# Designing a minibinder against a DUF427 protein

The target is a DUF427 domain-containing protein, or possibly one domain of it. Its binding site spans several strands and loops and mixes aromatic, polar and charged side chains.

Target sequence: MPRAVWNGTVIAESPTTIVVEGNHYFPPESVRREYLRDSQTHTVCPWKGTASYYDVVVNGQVNRDAAWYYPTPKEAARQIAGYIAFWRGVRIEV

The starting design is an 89-residue minibinder: DLEELEEIGEELKEFVKENYEELKKLYKEGKLSNKTVNVKGKKFIPVHQEDEGDKKVVYWMYRDEDNEQYKIYVKIENDKITFGIYLSP

Backbone model:
Amino acid sequence: MPRAVWNGTVIAESPTTIVVEGNHYFPPESVRREYLRDSQTHTVCPWKGTASYYDVVVNGQVNRDAAWYYPTPKEAARQIAGYIAFWRGVRIEV
Amino acid sequence: DLEELEEIGEELKEFVKENYEELKKLYKEGKLSNKTVNVKGKKFIPVHQEDEGDKKVVYWMYRDEDNEQYKIYVKIENDKITFGIYLSP
Repeated sequence: MPRAVWNGTVIAESPTTIVVEGNHYFPPESVRREYLRDSQTHTVCPWKGTASYYDVVVNGQVNRDAAWYYPTPKEAARQIAGYIAFWRGVRIEV
Repeated sequence: DLEELEEIGEELKEFVKENYEELKKLYKEGKLSNKTVNVKGKKFIPVHQEDEGDKKVVYWMYRDEDNEQYKIYVKIENDKITFGIYLSP
């Protein structure tokens, strides 16, 4: 079962992730929101749309922009609307 | 990092210049999205394509050991090639 782990803590766990470009996108209900902090960072993917970000915060340690999601993706990425993916030291265990 | 991205961009430019006719041939044969692209010693694999009549765009990605993602695209429209790098995951 896919899980996202950082700093010894499970941030998300779901059997129903969607894989796009090798990234596991977790359903938003499977993500432990107490470990996420809003970020003002946005980036543009030409085919998925505009990504929004969260910091991942565990025990007072901050991993900036370590989670991303597409709230209003373009048609080709509509299946991951609102799903959350992780990078920058967040480990994906399958 | 910025220096790595600049070096990938310069080598992508040379790759497109050196392979201009082959890229157009692959596009006409419908094979462009089946091809990996080697840029700066990195193997970029195709991850997405868009085909809109007289325009086709293919997107490639390289993922390093730290899960950093480097992405390039090649667009062919009206027999002209454009290309670039982008950072959004």

All structures and effects described here are computed predictions that no experiment has checked.

## Around target Asn23

The mutant Q69G is predicted to bind worse than the starting design. Gln69, on the binder's fourth strand, hydrogen-bonds to target Asn23, whereas glycine makes no lasting contact. Binder Glu68 gains packing against target Trp87, apparently too little to offset the lost bond and glycine's poor fit in strands.

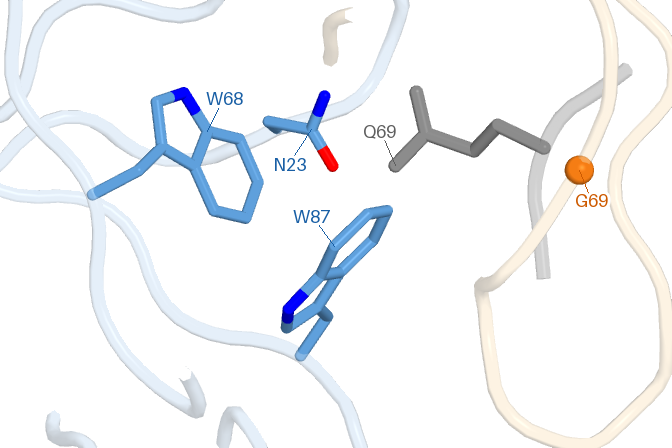
Q69G near target Asn23, Trp68 and Trp87, with the old side chain gray, the new one orange and target residues blue. Each close-up shows one of several predicted models, with close polar atoms joined by dashes; a bond that most other predictions lack is treated as absent in the text.

H48N+Q69R is also predicted to be harmful. On the binder's second strand, Asn48 rests against target Trp47 as histidine did, but Arg69 loses the hydrogen bond to target Asn23 and finds no other partner. That loss, shared with the glycine mutant, is a plausible cause, although H48N may contribute.

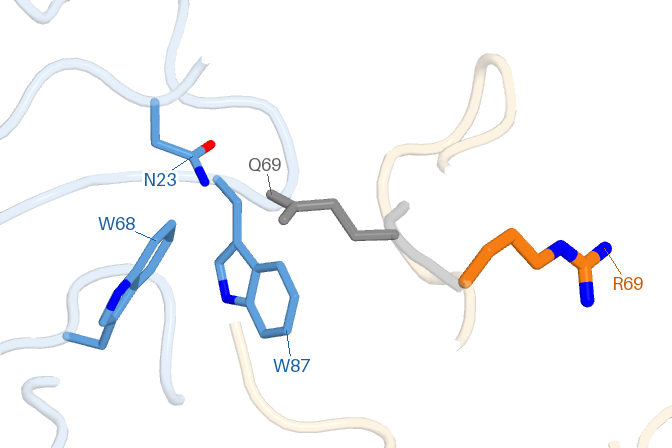
Q69R beside target Asn23, Trp68 and Trp87.

## Along target Thr43 to Trp47

L87V is predicted to be harmless but no improvement, so it is not kept. Leucine at this fifth-strand position only grazes target Trp87, and valine only grazes target Thr43 and Trp87, which suggests that little is at stake in the exchange.

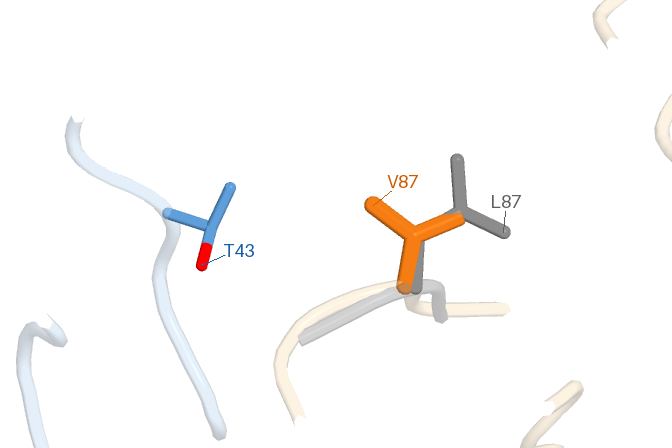
L87V next to target Thr43.

With E50L, the design is predicted to bind worse. Binder Glu50, on the second strand, brushes target Trp47, and leucine has no consistent contact. So faint an interaction does not explain the result.

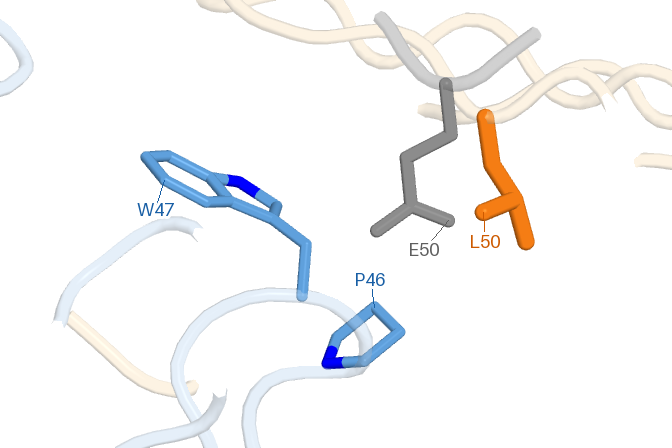
E50L near target Pro46 and Trp47.

## The sheet facing target Glu21 and Lys48

The replacement K71W is predicted to be harmful. Binder Lys71, on the fourth strand, forms a salt bridge with target Glu21 while lying near the like charge of target Lys48. Tryptophan packs against target Glu21 and Trp47 but cannot pair charges, and binder Ser88 loses its hold on target Thr43 and Val44. The added bulk seems a poor trade for these interactions.

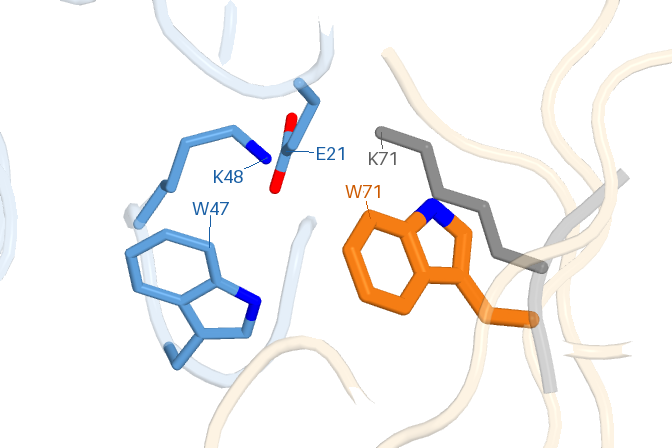
K71W among target Glu21, Trp47 and Lys48.

Y59T+K71L+Y86F is predicted to bind far worse, and the mutant cannot be placed reliably on the target. In the starting binder, third-strand Tyr59 covers target Pro46 and Trp47, and fifth-strand Tyr86 lies against target Cys45 and Pro46. Both change as the salt bridge from binder Lys71 is removed, so no single replacement can be blamed.

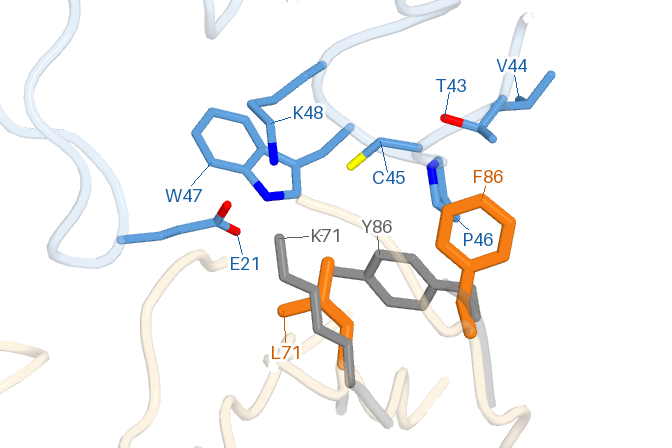
Y86F and K71L with target Glu21 and the stretch from Thr43 to Lys48.

R63F alone is predicted to be very harmful. From the binder's third strand, Arg63 hydrogen-bonds to target Asn23 and the backbone of target Glu21. Phenylalanine has no side-chain donor and hardly reaches that glutamate, while binder Ser88 loses packing against target Thr43 and Val44. The arginine probably serves as a polar anchor.

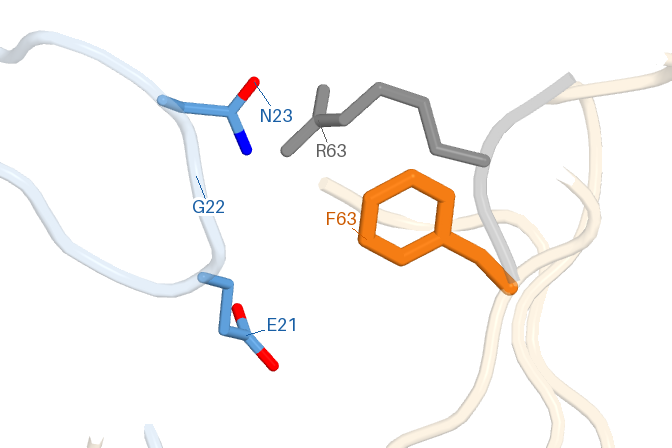
R63F beside target Glu21, Gly22 and Asn23.

The mutant K71M is predicted to bind worse. Methionine resembles lysine in shape but is uncharged, and the salt bridge to target Glu21 gives way to a glancing contact. Binder Gln69 gains a hydrogen bond to that glutamate, but binder Ser88 loses its bond to target Tyr70 and its packing against target Thr43 and Val44. Together with the tryptophan result, this suggests that charge is useful at position 71.

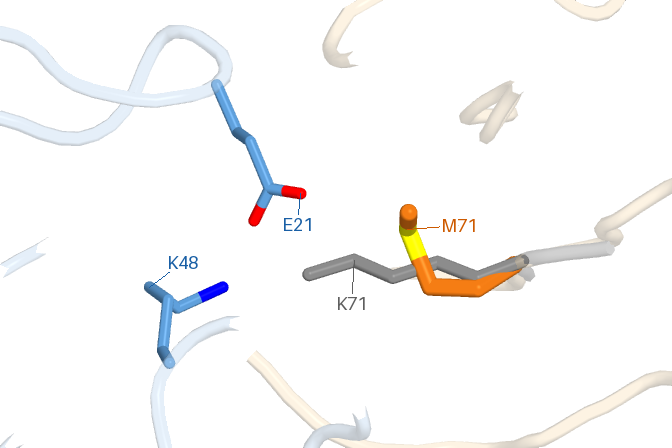
K71M with target Glu21 and Lys48.

## The binder's tail and neighboring strands

S88T is predicted to bind better, and it becomes the best design so far. In the binder's C-terminal loop, Ser88 hydrogen-bonds to target Thr43 and Tyr70 and lies along target Thr43 to Cys45. Threonine packs against target Thr43 and bonds to the backbone of target Val44. The backbone of binder Pro89 now bonds to target Tyr70, while binder Tyr86 leaves target Cys45. Threonine keeps a hydroxyl, and its branching may steady the tail.

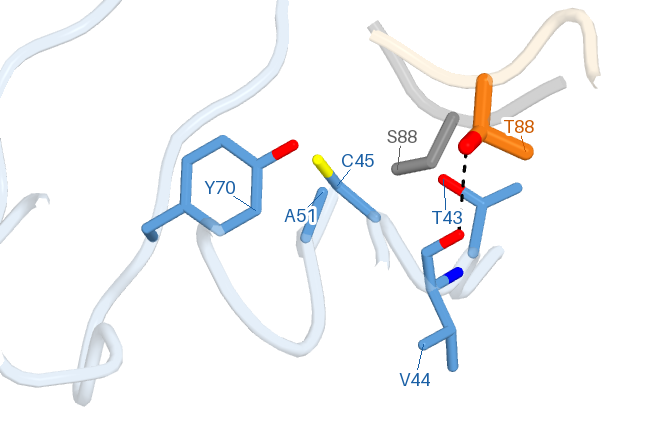
S88T with target Thr43, Val44, Cys45 and Tyr70.

On this new background, N34D+K71Y is predicted to be very harmful. Binder loop position 34 has no lasting target contact in either form. Tyrosine reduces the salt bridge with target Glu21 to simple packing, and binder Met61 loses contact with the same residue. Gains by binder Asn67 at target Trp87 and binder Thr88 at target Thr43 and Val44 do not compensate. The lost charge pair is the likelier cause, though it is not isolated.

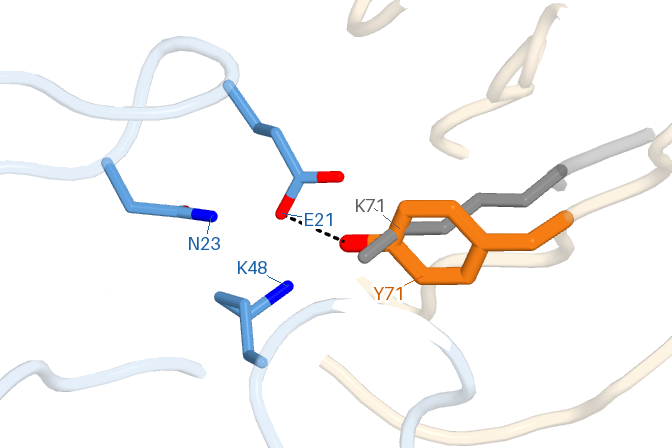
K71Y near target Glu21, Asn23 and Lys48.

H48L+P89W is predicted to bind much worse. The binder's terminal Pro89 nestles among target Tyr53, Trp68 and Trp87. The larger tryptophan loses the Tyr53 contact, and binder Leu48 gives up histidine's packing against target Trp47. The binder shifts, drawing its Tyr59 off target Pro46, although its Asp66 gains a salt bridge with target Arg91. Either replacement could be responsible.

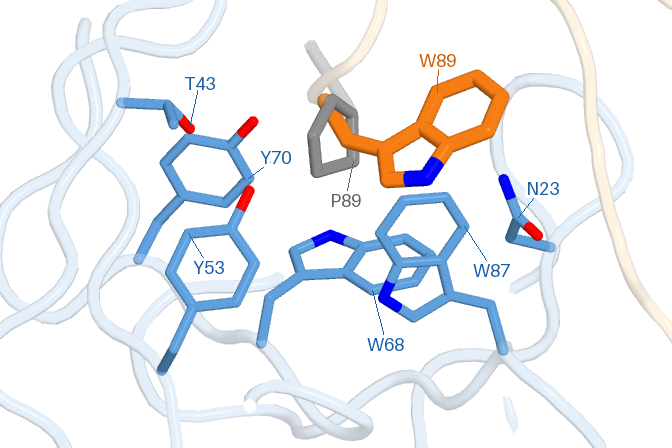
P89W among target Tyr53, Trp68, Tyr70 and Trp87.

The pair E50R+K71M is predicted to be very harmful too, leaving no dependable binding arrangement. It removes the salt bridge to target Glu21 and reverses a binder charge near target Trp47. K71M alone did less damage on the starting design, so the arginine may add to the cost.

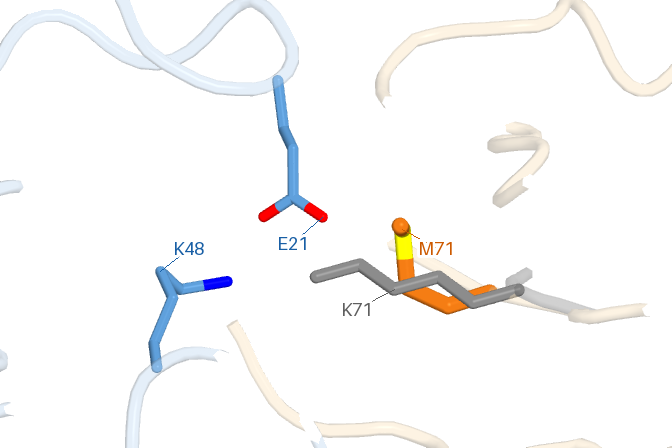
K71M alongside target Glu21 and Lys48.

S33E+Y86E is predicted to be helpful, and both replacements join S88T in the best design so far. Binder loop position 33 stays out of steady contact, and binder Glu86 packs against target Pro46 as tyrosine did. Binder His48 now meets target Glu21, and binder Arg63 and Asp66 bond to the target backbone at Gly22 and Gly89, respectively. In exchange, binder Tyr59 leaves target Pro46, binder Met61 leaves target Glu21, and binder Thr88 loses its bond to target Val44. The benefit may lie in this redistribution, but it cannot be assigned to either replacement.

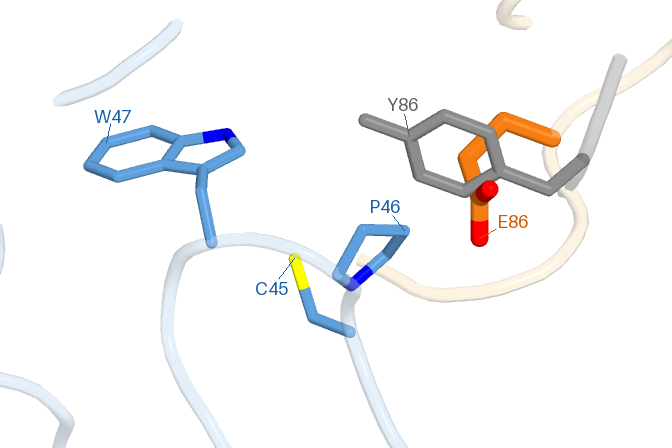
Y86E beside target Cys45, Pro46 and Trp47.

E6K+K71Y+T88S is predicted to bind worse than the best design so far. Position 6, in the binder's first helix, makes no lasting target contact. Binder Tyr71 trades the salt bridge for hydrogen bonds to target Glu21 and Lys48 and packing that extends to target Cys45 and Pro46. Binder Ser88 bonds to target Thr43 and Cys45 but packs less widely than threonine. Although binder Glu68 gains a salt bridge with target Arg88, the recent bonds to target Gly22 and Gly89 disappear. A well-connected new side chain does not guarantee a better design.

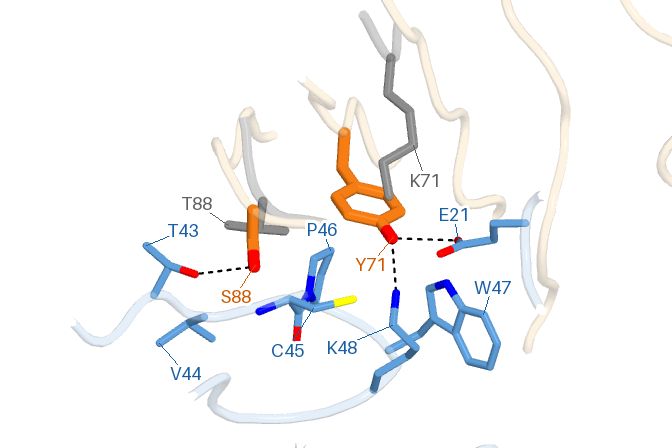
T88S and K71Y with target Glu21 and the segment from Thr43 to Lys48.

## From target Trp87 across to Trp47

N67L+E86P+L87F is predicted to be very harmful, with no trustworthy placement on the target. Binder Asn67, on the fourth strand, hydrogen-bonds to the backbone of target Phe86 and Val90, which a leucine side chain cannot do. Proline replaces the binder glutamate lying against target Pro46 and may distort the fifth strand, while phenylalanine adds bulk near target Trp87. Any of these could contribute.

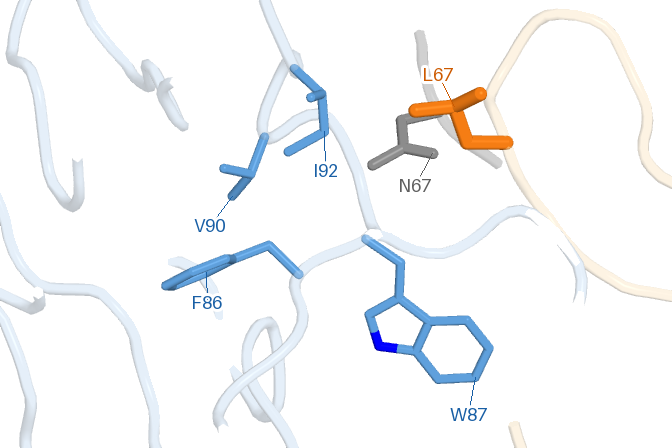
N67L near target Phe86, Trp87, Val90 and Ile92.

E65D+N67M+K71E is predicted to bind better, and all three replacements are carried forward. The binder shifts, and its Glu71 forms a salt bridge with target Lys48, hydrogen-bonds to target Trp47 and packs against target Cys45 and Pro46. Target Glu21 is now the nearby like charge. Binder Val47, His48 and Tyr59 gain packing against target Trp47, Ala76 and Pro46, respectively. Meanwhile, binder Met67 gives up asparagine's bonds to the target backbone, and binder loop residue Asp65 loses a faint contact with target Arg91. The charge reversal is an attractive explanation, but no mutant tests it alone.

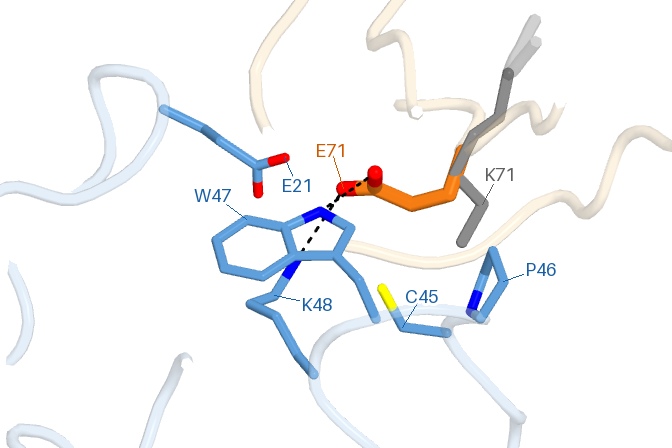
K71E with target Glu21, Cys45, Pro46, Trp47 and Lys48, shown with the two binders superposed.

With V47Y, the design is predicted to bind far worse and has no reliable position on the target. Binder Val47, on the second strand, fits against target Glu21 and Trp47, where a tyrosine ring is probably too large.

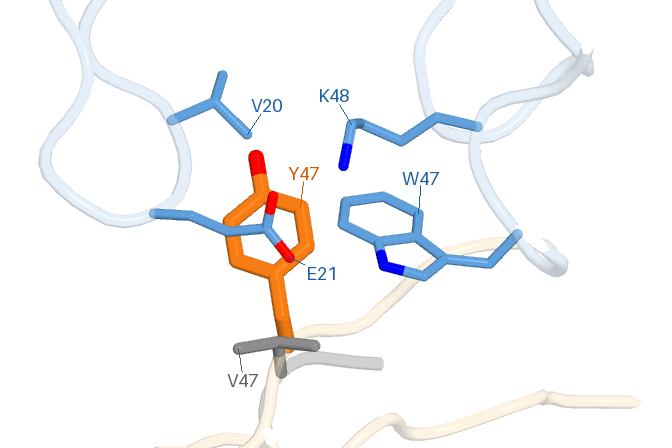
V47Y with target Val20, Glu21, Trp47 and Lys48, shown with the two binders superposed.

## The whole interface

The best design overall carries S33E+E65D+N67M+K71E+Y86E+S88T. It is predicted to bind far better than the starting design, and its interface is modelled with confidence.

Final sequence: DLEELEEIGEELKEFVKENYEELKKLYKEGKLENKTVNVKGKKFIPVHQEDEGDKKVVYWMYRDDDMEQYEIYVKIENDKITFGIELTP

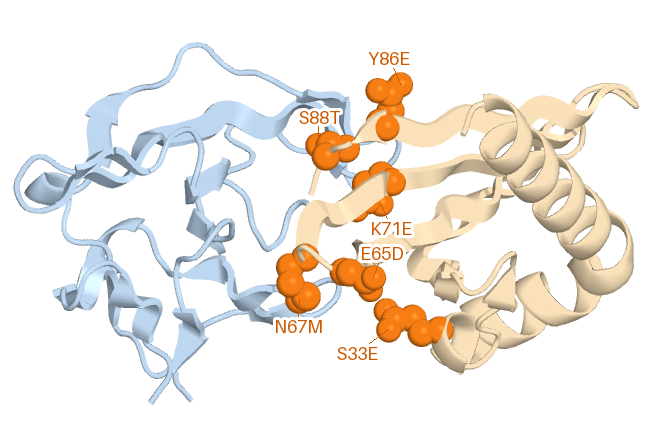
The final complex, with the target pale blue, the binder pale orange and side chains that differ from the start as orange spheres.

The predictions favor a binder sheet that covers target Pro46 and Trp47, using a compact Val47 and the rings of His48, Tyr59 and Tyr73. Beside this patch, target Glu21 and Asn23 call for hydrogen-bonding partners, supplied by binder Arg63 and Gln69, and target Arg88 pairs with binder Glu68.

Binder position 71, between target Glu21 and Lys48, appears to want a charged side chain that pairs with one of them, glutamate in the best design. At the binder's tail, the predictions favor threonine at 88 against target Thr43 to Cys45, with Pro89 retained against target Trp68 and Trp87.

The changes to avoid in the binder are uncharged replacements at 71, loss of hydrogen bonding at 63 or 69, a large ring at 47 and, for reasons the contacts leave unclear, leucine at 50.